# Mutating a minibinder against a UspA domain-containing protein

Our target was a UspA domain-containing protein from Clostridia.

Target sequence: MFKKILFPTSGSPVSEKIALTIVNLISDTKNAEITIVYVLQVTPFHRTVSYQLEDKGIDSSKLALEDIKDILEKATKVFRENNIPYTIRVELGEPVEMILKIAEETKSDLMVVGFHGHSTLSDYLFKGNITNELIDKTNCPILVVK

Starting binder: HLTQEEKEEIFRILFTKLLRLQTSFKKYLDENEGSESEEHKKEVERRMKEYGRVSKLLVKASKESGASHFIYKFN

All structures and effects on binding here were computed, so take them as presumably reasonable guesses rather than measurements.

## Design 1: p.Arg20Asn, p.Ser55Phe, p.Phe74Tyr

We began with p.Arg20Asn, p.Ser55Phe and p.Phe74Tyr, and predicted binding was far weaker than at the start. In the binder's first helix, neutral Asn20 lost arginine's salt bridge to target Asp67. In the second, Phe55 traded a hydrogen bond to the target's Thr43 backbone for hydrophobic contacts. On the binder's strand, Tyr74 kept its backbone pairing but left target Lys69. Any of these could have mattered, and we kept the starting binder.

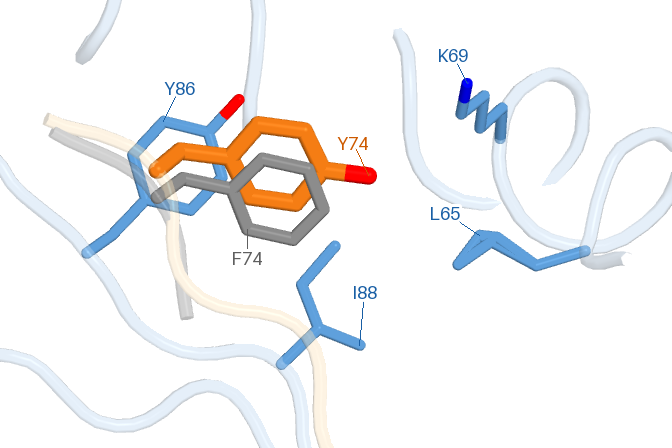
Here is p.Phe74Tyr, old side chain gray and new orange, with target Lys69, Tyr86 and Ile88 in blue. Each close-up shows one of several predicted models, with close polar atoms joined by dashes; only those that persist from model to model count as bonds in the text.

## Design 2: p.Thr16Ser, p.Thr23Val, p.Met48Lys

With p.Thr16Ser, p.Thr23Val and p.Met48Lys, predicted binding became stronger. Both threonines, in the first helix, had only grazed the target. Now Ser16 hydrogen-bonded to target Asp67, and nonpolar Val23 settled against target Ile71. These matches plausibly outweighed losing methionine's packing against target Tyr124 and Leu125. We carried all three mutations forward.

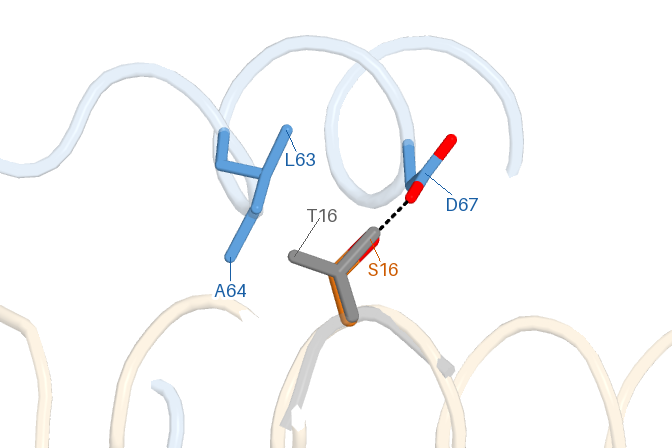
We see p.Thr16Ser beside target Leu63, Ala64 and Asp67.

## Design 3: p.Gln22Ile, p.Asp30Ala, p.Phe74Gln

Next came p.Gln22Ile, p.Asp30Ala and p.Phe74Gln, with far weaker predicted binding than the best design so far. The nonpolar replacements in the first helix could not keep Gln22's hydrogen bond to target Tyr38 or Asp30's to target Thr120. On the strand, Gln74 held its backbone pairing but lost the ring's contact with target Lys69 and Ile88.

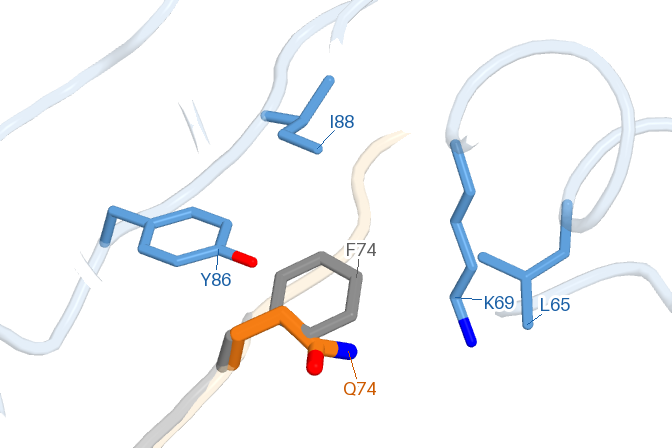
This is p.Phe74Gln with target Lys69, Tyr86 and Ile88.

## Design 4: p.Arg12Ser, p.Gln22Met, p.Lys73His

Combining p.Arg12Ser, p.Gln22Met and p.Lys73His left predicted binding about the same. Binder Met22 gave up the hydrogen bond to target Tyr38 but still lay against Leu40 and Leu121. Binder Ser12 and His73 added hydrogen bonds to target Ser61 and Thr87, respectively. Gains and losses may have cancelled, and design 2 stayed.

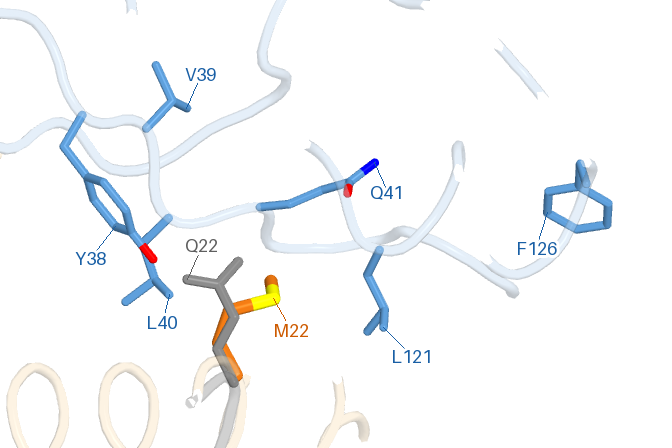
Target Tyr38, Leu40, Gln41 and Leu121 surround p.Gln22Met.

## Design 5: p.Phe15Leu, p.Arg20Ser, p.Ser55Lys, p.Tyr72Glu

The set p.Phe15Leu, p.Arg20Ser, p.Ser55Lys and p.Tyr72Glu made predicted binding much weaker. The binder could not be placed reliably, so we had only the old contacts to go on. Serine could not replace Arg20's salt bridge to target Asp67, and charged glutamate probably suited target Leu65, Ile88 and Val90 less than the strand's tyrosine had.

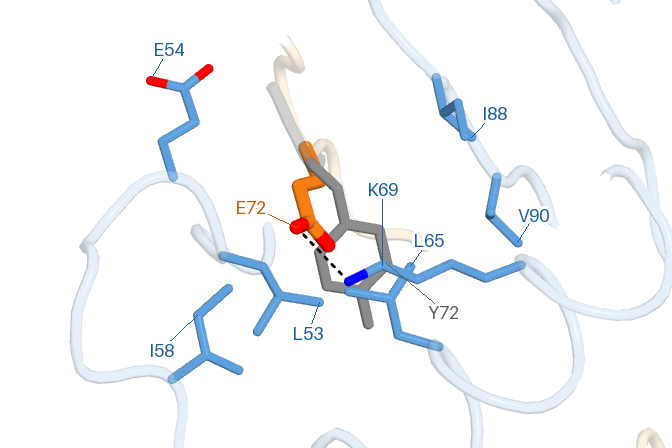
Shown is p.Tyr72Glu with target Leu65, Ile88 and Val90.

## Design 6: p.Gln22Phe, p.Ser65Met

After p.Gln22Phe and p.Ser65Met, binding was predicted to be weaker. Binder Phe22 reached target Leu121 and Leu125 but lost glutamine's contact with Leu40 and its hydrogen bond to Tyr38. Position 65, in the binder's second helix, hardly engaged the target either way, so the rigid ring seemed the likelier cause.

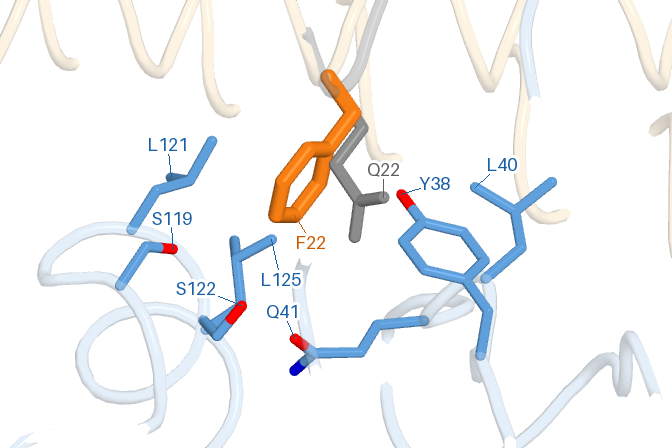
Here p.Gln22Phe appears with target Tyr38, Leu40, Leu121 and Leu125.

## Design 7: p.Gln22Arg, p.Lys41Phe, p.Ala67Lys, p.His69Arg

Together, p.Gln22Arg, p.Lys41Phe, p.Ala67Lys and p.His69Arg gave stronger predicted binding. In the binder's loop, Arg69 formed a salt bridge with target Glu91, which histidine had simply rested against, although it also approached the target's positive Arg89 and Lys101. Binder Arg22 kept glutamine's packing and moved its hydrogen bond from target Tyr38 to the Val39 backbone. Binder Lys67 only skimmed the target and Phe41 made no lasting contact, so the arginines were the likelier contributors. This became the best design so far.

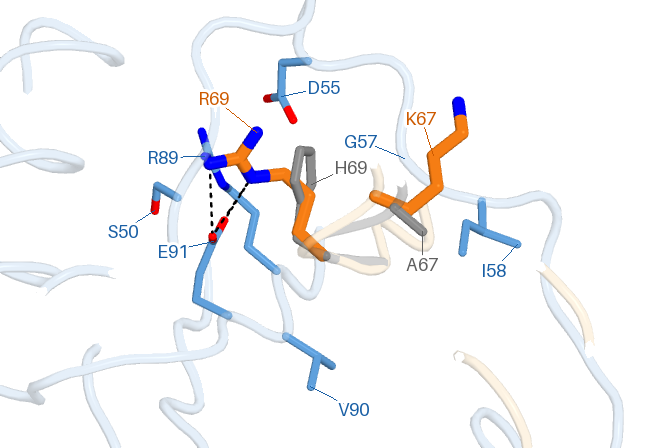
We see p.His69Arg and p.Ala67Lys with target Asp55, Ile58, Arg89 and Glu91.

## Design 8: p.Lys26Glu, p.Gly52Glu, p.Ser68Phe

Adding p.Lys26Glu, p.Gly52Glu and p.Ser68Phe weakened predicted binding. Binder Glu26 gained a hydrogen bond to target Ser119, and Glu52 stayed at the fringe. In the loop, Phe68 leaned on target Ile58, whereas serine had met target Tyr51. Its neighbor Arg69 lost the salt bridge to target Glu91, so a shifted loop may have been the cost.

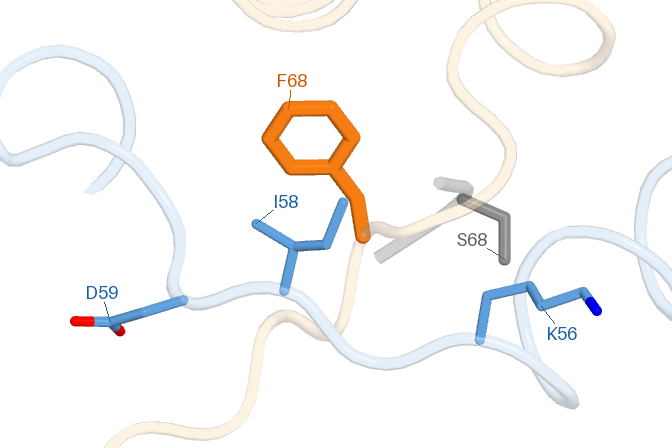
This is p.Ser68Phe with target Lys56, Ile58 and Asp59, the old binder overlaid on the new pose.

## Design 9: p.Phe15His, p.Gly52Ala

For p.Phe15His and p.Gly52Ala, the prediction was stronger binding. In the first helix, His15 kept contact with target Leu40 but let go of Val90 and Leu92, while binder Ala52 only brushed target Thr43 and Pro44. Binder Tyr72 gained a hydrogen bond to the target's Leu65 backbone. The contacts did not clearly explain the gain, though alanine generally steadies a helix better than glycine. We carried both mutations forward.

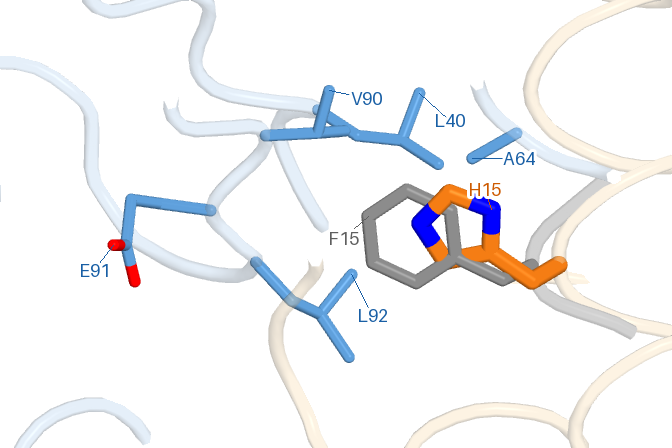
Target Leu40, Val90 and Leu92 accompany p.Phe15His.

## Design 10: p.Ala52Val, p.Arg69Glu, p.Tyr72Phe, p.Lys73Gly

With p.Ala52Val, p.Arg69Glu, p.Tyr72Phe and p.Lys73Gly, predicted binding was far weaker, and no trustworthy arrangement of the complex emerged. In the best design so far, Arg69 formed salt bridges with target Glu91 and Glu105. Reversing its charge plausibly brought repulsion, though the helix and strand mutations could have contributed.

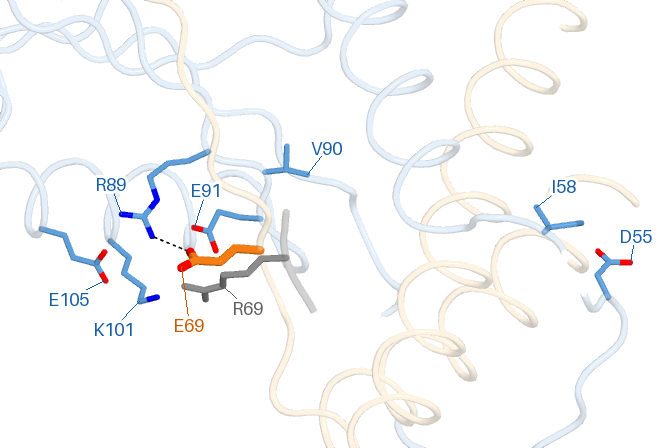
Shown is p.Arg69Glu with target Arg89, Glu91, Lys101 and Glu105.

## Design 11: p.Phe11Tyr, p.Arg20Gln

The first-helix pair p.Phe11Tyr and p.Arg20Gln produced weaker predicted binding. Either ring at position 11 scarcely reached target Asp59 and Leu92. Neutral Gln20, however, lost the salt bridge to target Asp67 and found no replacement, which suggested that this charge pair mattered.

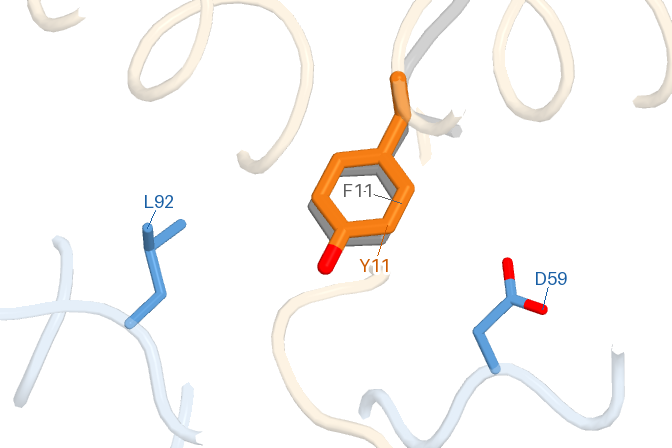
Here is p.Phe11Tyr beside target Asp59 and Leu92.

## Design 12: p.Arg22Glu, p.Phe25Leu, p.Arg69Ala, p.Phe70Ala

Then came p.Arg22Glu, p.Phe25Leu, p.Arg69Ala and p.Phe70Ala, and predicted binding weakened sharply. Binder Glu22 and Leu25 still touched target Leu121, and both alanines retained backbone hydrogen bonding. But Arg69's salt bridges were gone, as was Phe70's packing against target Asp59, Ala64 and Val90. Backbone pairing alone was apparently not enough here.

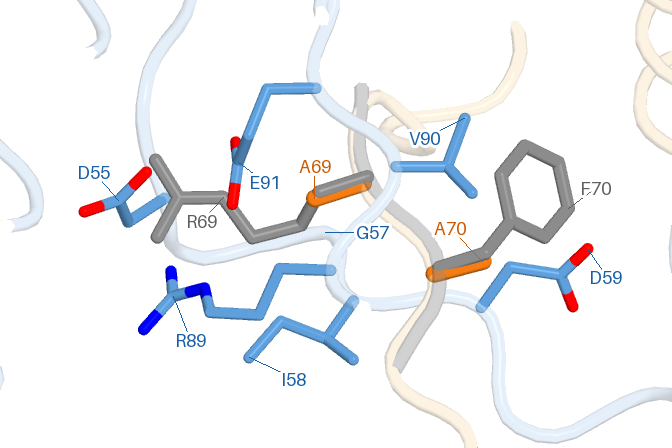
We see p.Arg69Ala and p.Phe70Ala with target Asp59, Val90 and Glu91.

## Design 13: p.Lys56Phe, p.Val59Ala, p.Phe70His

The mutations p.Lys56Phe, p.Val59Ala and p.Phe70His led to much weaker predicted binding. In the binder's second helix, Phe56 lost lysine's contact with target Pro44, and little Ala59 no longer reached target Val42 and Val49. On the strand, the more polar His70 kept only its backbone bond to target Val90. Lost hydrophobic packing in both regions was a reasonable explanation.

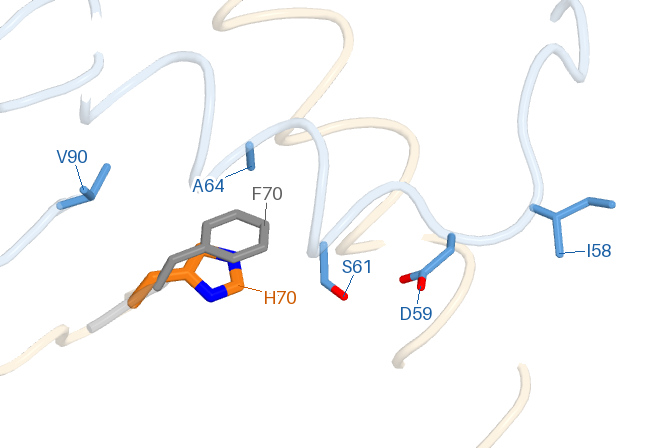
This is p.Phe70His with target Asp59, Ala64 and Val90.

## Design 14: p.Arg22Tyr, p.Lys73Tyr

Introducing p.Arg22Tyr and p.Lys73Tyr made predicted binding far weaker and left the binder's placement uncertain. Previously, Arg22 had hydrogen-bonded to the target's Val39 backbone, and Lys73 had lain against target Thr87. As with phenylalanine, a ring at position 22 may have fitted poorly, but we could not separate the two mutations.

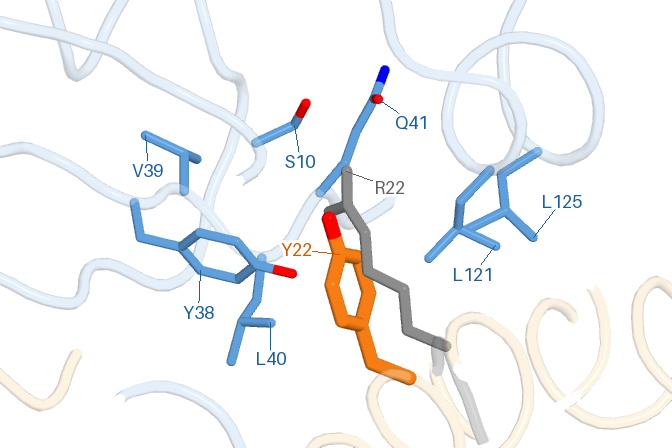
Here p.Arg22Tyr appears with target Tyr38, Val39, Leu40 and Leu121.

## Design 15: p.Phe25Leu, p.Leu29Val, p.Lys56Leu

Under p.Phe25Leu, p.Leu29Val and p.Lys56Leu, predicted binding hardly moved. In the first helix, position 25 switched from target Leu121 to Phe126, while position 29 kept Leu121 but lost Tyr124. Binder Leu56 gave up lysine's contact with target Pro44. The patch around target Leu121 seemed to tolerate smaller hydrophobic partners. We stayed with design 9.

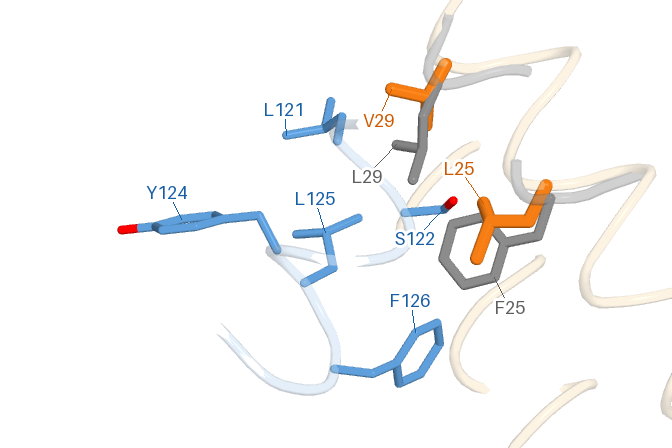
Target Leu121, Tyr124 and Phe126 accompany p.Leu29Val and p.Phe25Leu.

## Design 16: p.Arg22Val, p.Ser62Ala, p.Arg69Leu, p.Lys73Ala

For p.Arg22Val, p.Ser62Ala, p.Arg69Leu and p.Lys73Ala, binding was predicted to be far weaker. The modelled complex was too uncertain to show new contacts. Chemically, though, valine could not replace Arg22's hydrogen bond to the target's Val39 backbone, nor leucine Arg69's salt bridges to target Glu91 and Glu105. Either loss may have contributed.

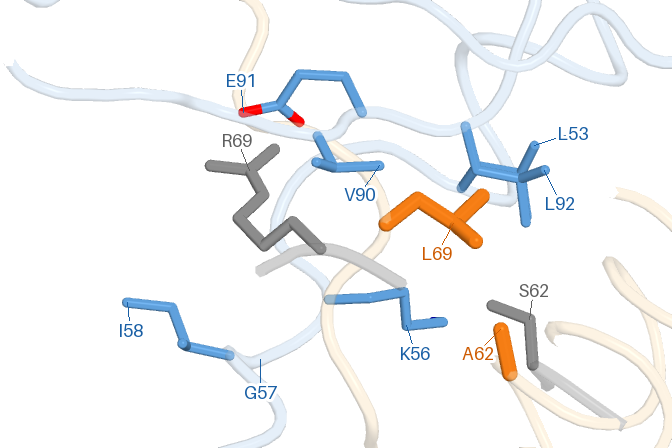
Shown are p.Arg69Leu and p.Ser62Ala with target Lys56, Ile58, Glu91 and Leu92, the variant overlaid on the earlier design's pose.

## Design 17: p.Arg22Gln, p.Lys67Leu, p.Tyr72Phe

After p.Arg22Gln, p.Lys67Leu and p.Tyr72Phe, predicted binding was essentially unchanged. Binder Gln22 hydrogen-bonded to target Tyr38 and the backbone of Val39 and Gln41. That perhaps offset the hydrogen bonds lost from binder Lys67 to target Ile58, and from binder Tyr72 to target Ser61 and Leu65. The new Phe72 still paired with target Ile88 and nestled against Ala64 and Leu65. Design 9 remained the best design so far.

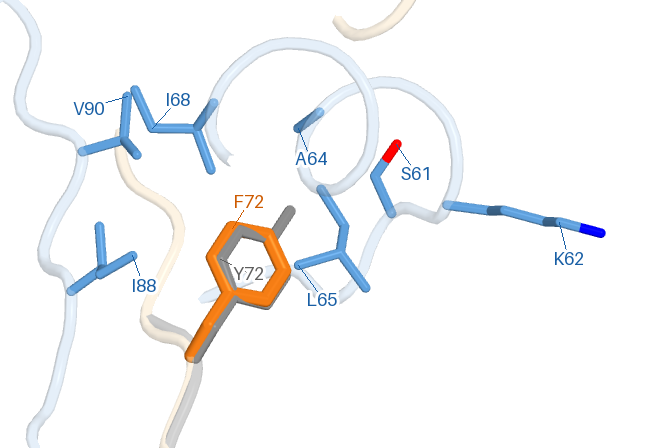
We see p.Tyr72Phe among target Ala64, Leu65, Ile68 and Ile88.

## Design 18: p.Glu8Asp, p.Lys63Phe, p.Arg69Glu

The combination of p.Glu8Asp, p.Lys63Phe and p.Arg69Glu weakened predicted binding greatly. Neither helix replacement made lasting contact with the target. In the loop, Glu69 found a salt bridge to target Arg89, but lost those to Glu91 and Glu105 and put negative charge beside Glu91. That exchange was probably unfavorable.

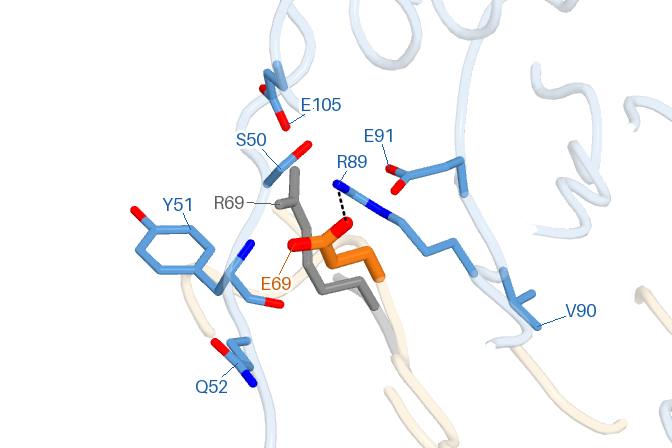
Here is p.Arg69Glu with target Arg89, Glu91 and Glu105.

## Design 19: p.Leu18Asn, p.Phe25Tyr

With p.Leu18Asn and p.Phe25Tyr, predicted binding came out far weaker. In the first helix, Asn18 still met target Leu40, but offered that nonpolar side chain a polar amide. Binder Tyr25 and Arg22 both shifted from target Leu121 to Phe126, and Arg22 lost its hydrogen bond to target Val39. Added polarity may have unsettled this face of the helix.

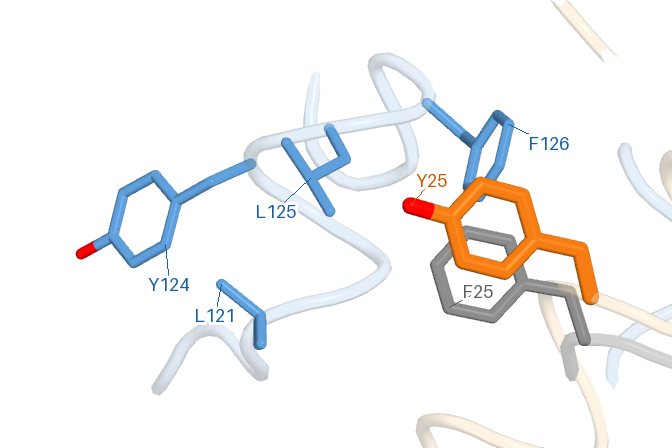
This is p.Phe25Tyr with target Leu121, Tyr124, Leu125 and Phe126.

## What this target wanted from a binder

The overall best was design 9, with far stronger predicted binding than the start and a confidently modelled interface. It carried p.Phe15His, p.Thr16Ser, p.Gln22Arg, p.Thr23Val, p.Lys41Phe, p.Met48Lys, p.Gly52Ala, p.Ala67Lys and p.His69Arg.

Final binder: HLTQEEKEEIFRILHSKLLRLRVSFKKYLDENEGSESEEHFKEVERRKKEYARVSKLLVKASKESGKSRFIYKFN

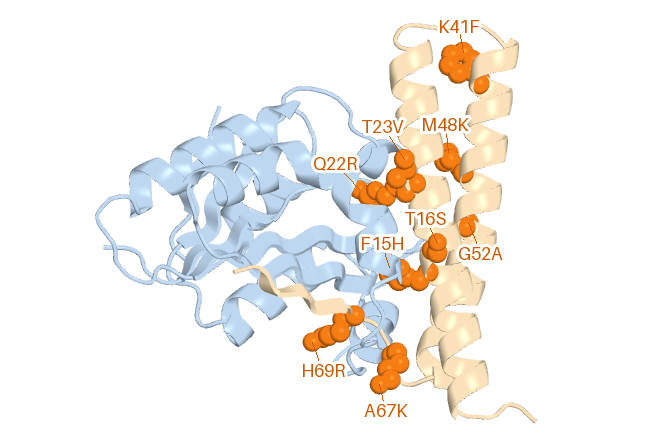
The whole final complex shows the target in pale blue, the binder in pale orange, and side chains changed from the start as orange spheres.

Mutations always came in groups, so each lesson was an inference. In the binder's loop and strand, the predictions favored arginine at 69, facing target Glu91 and Glu105. They also favored aromatic rings at 70, 72 and 74, which added packing to the backbone pairing with target Val90, Ile88 and Tyr86. Phenylalanine suited 70 and 74, while 72 accepted tyrosine or phenylalanine.

In the binder's first helix, they favored Ser16 and Arg20 toward target Asp67, and hydrophobic side chains at 18, 23, 25 and 29 against target Leu40, Ile71 and Leu121. Position 22 did best with something long, flexible and not acidic: arginine, glutamine or methionine. In the second helix, they favored a small Ala52, Ser55 bonded to the target's Thr43 backbone, and Val59 against target Val42 and Val49.

The predictions disfavored binders that removed the charge at 20, put an acidic or aliphatic residue at 69, placed a ring or a beta-branched residue at 22, or made the hydrophobic contacts at 18, 59, 70 and 74 smaller or more polar.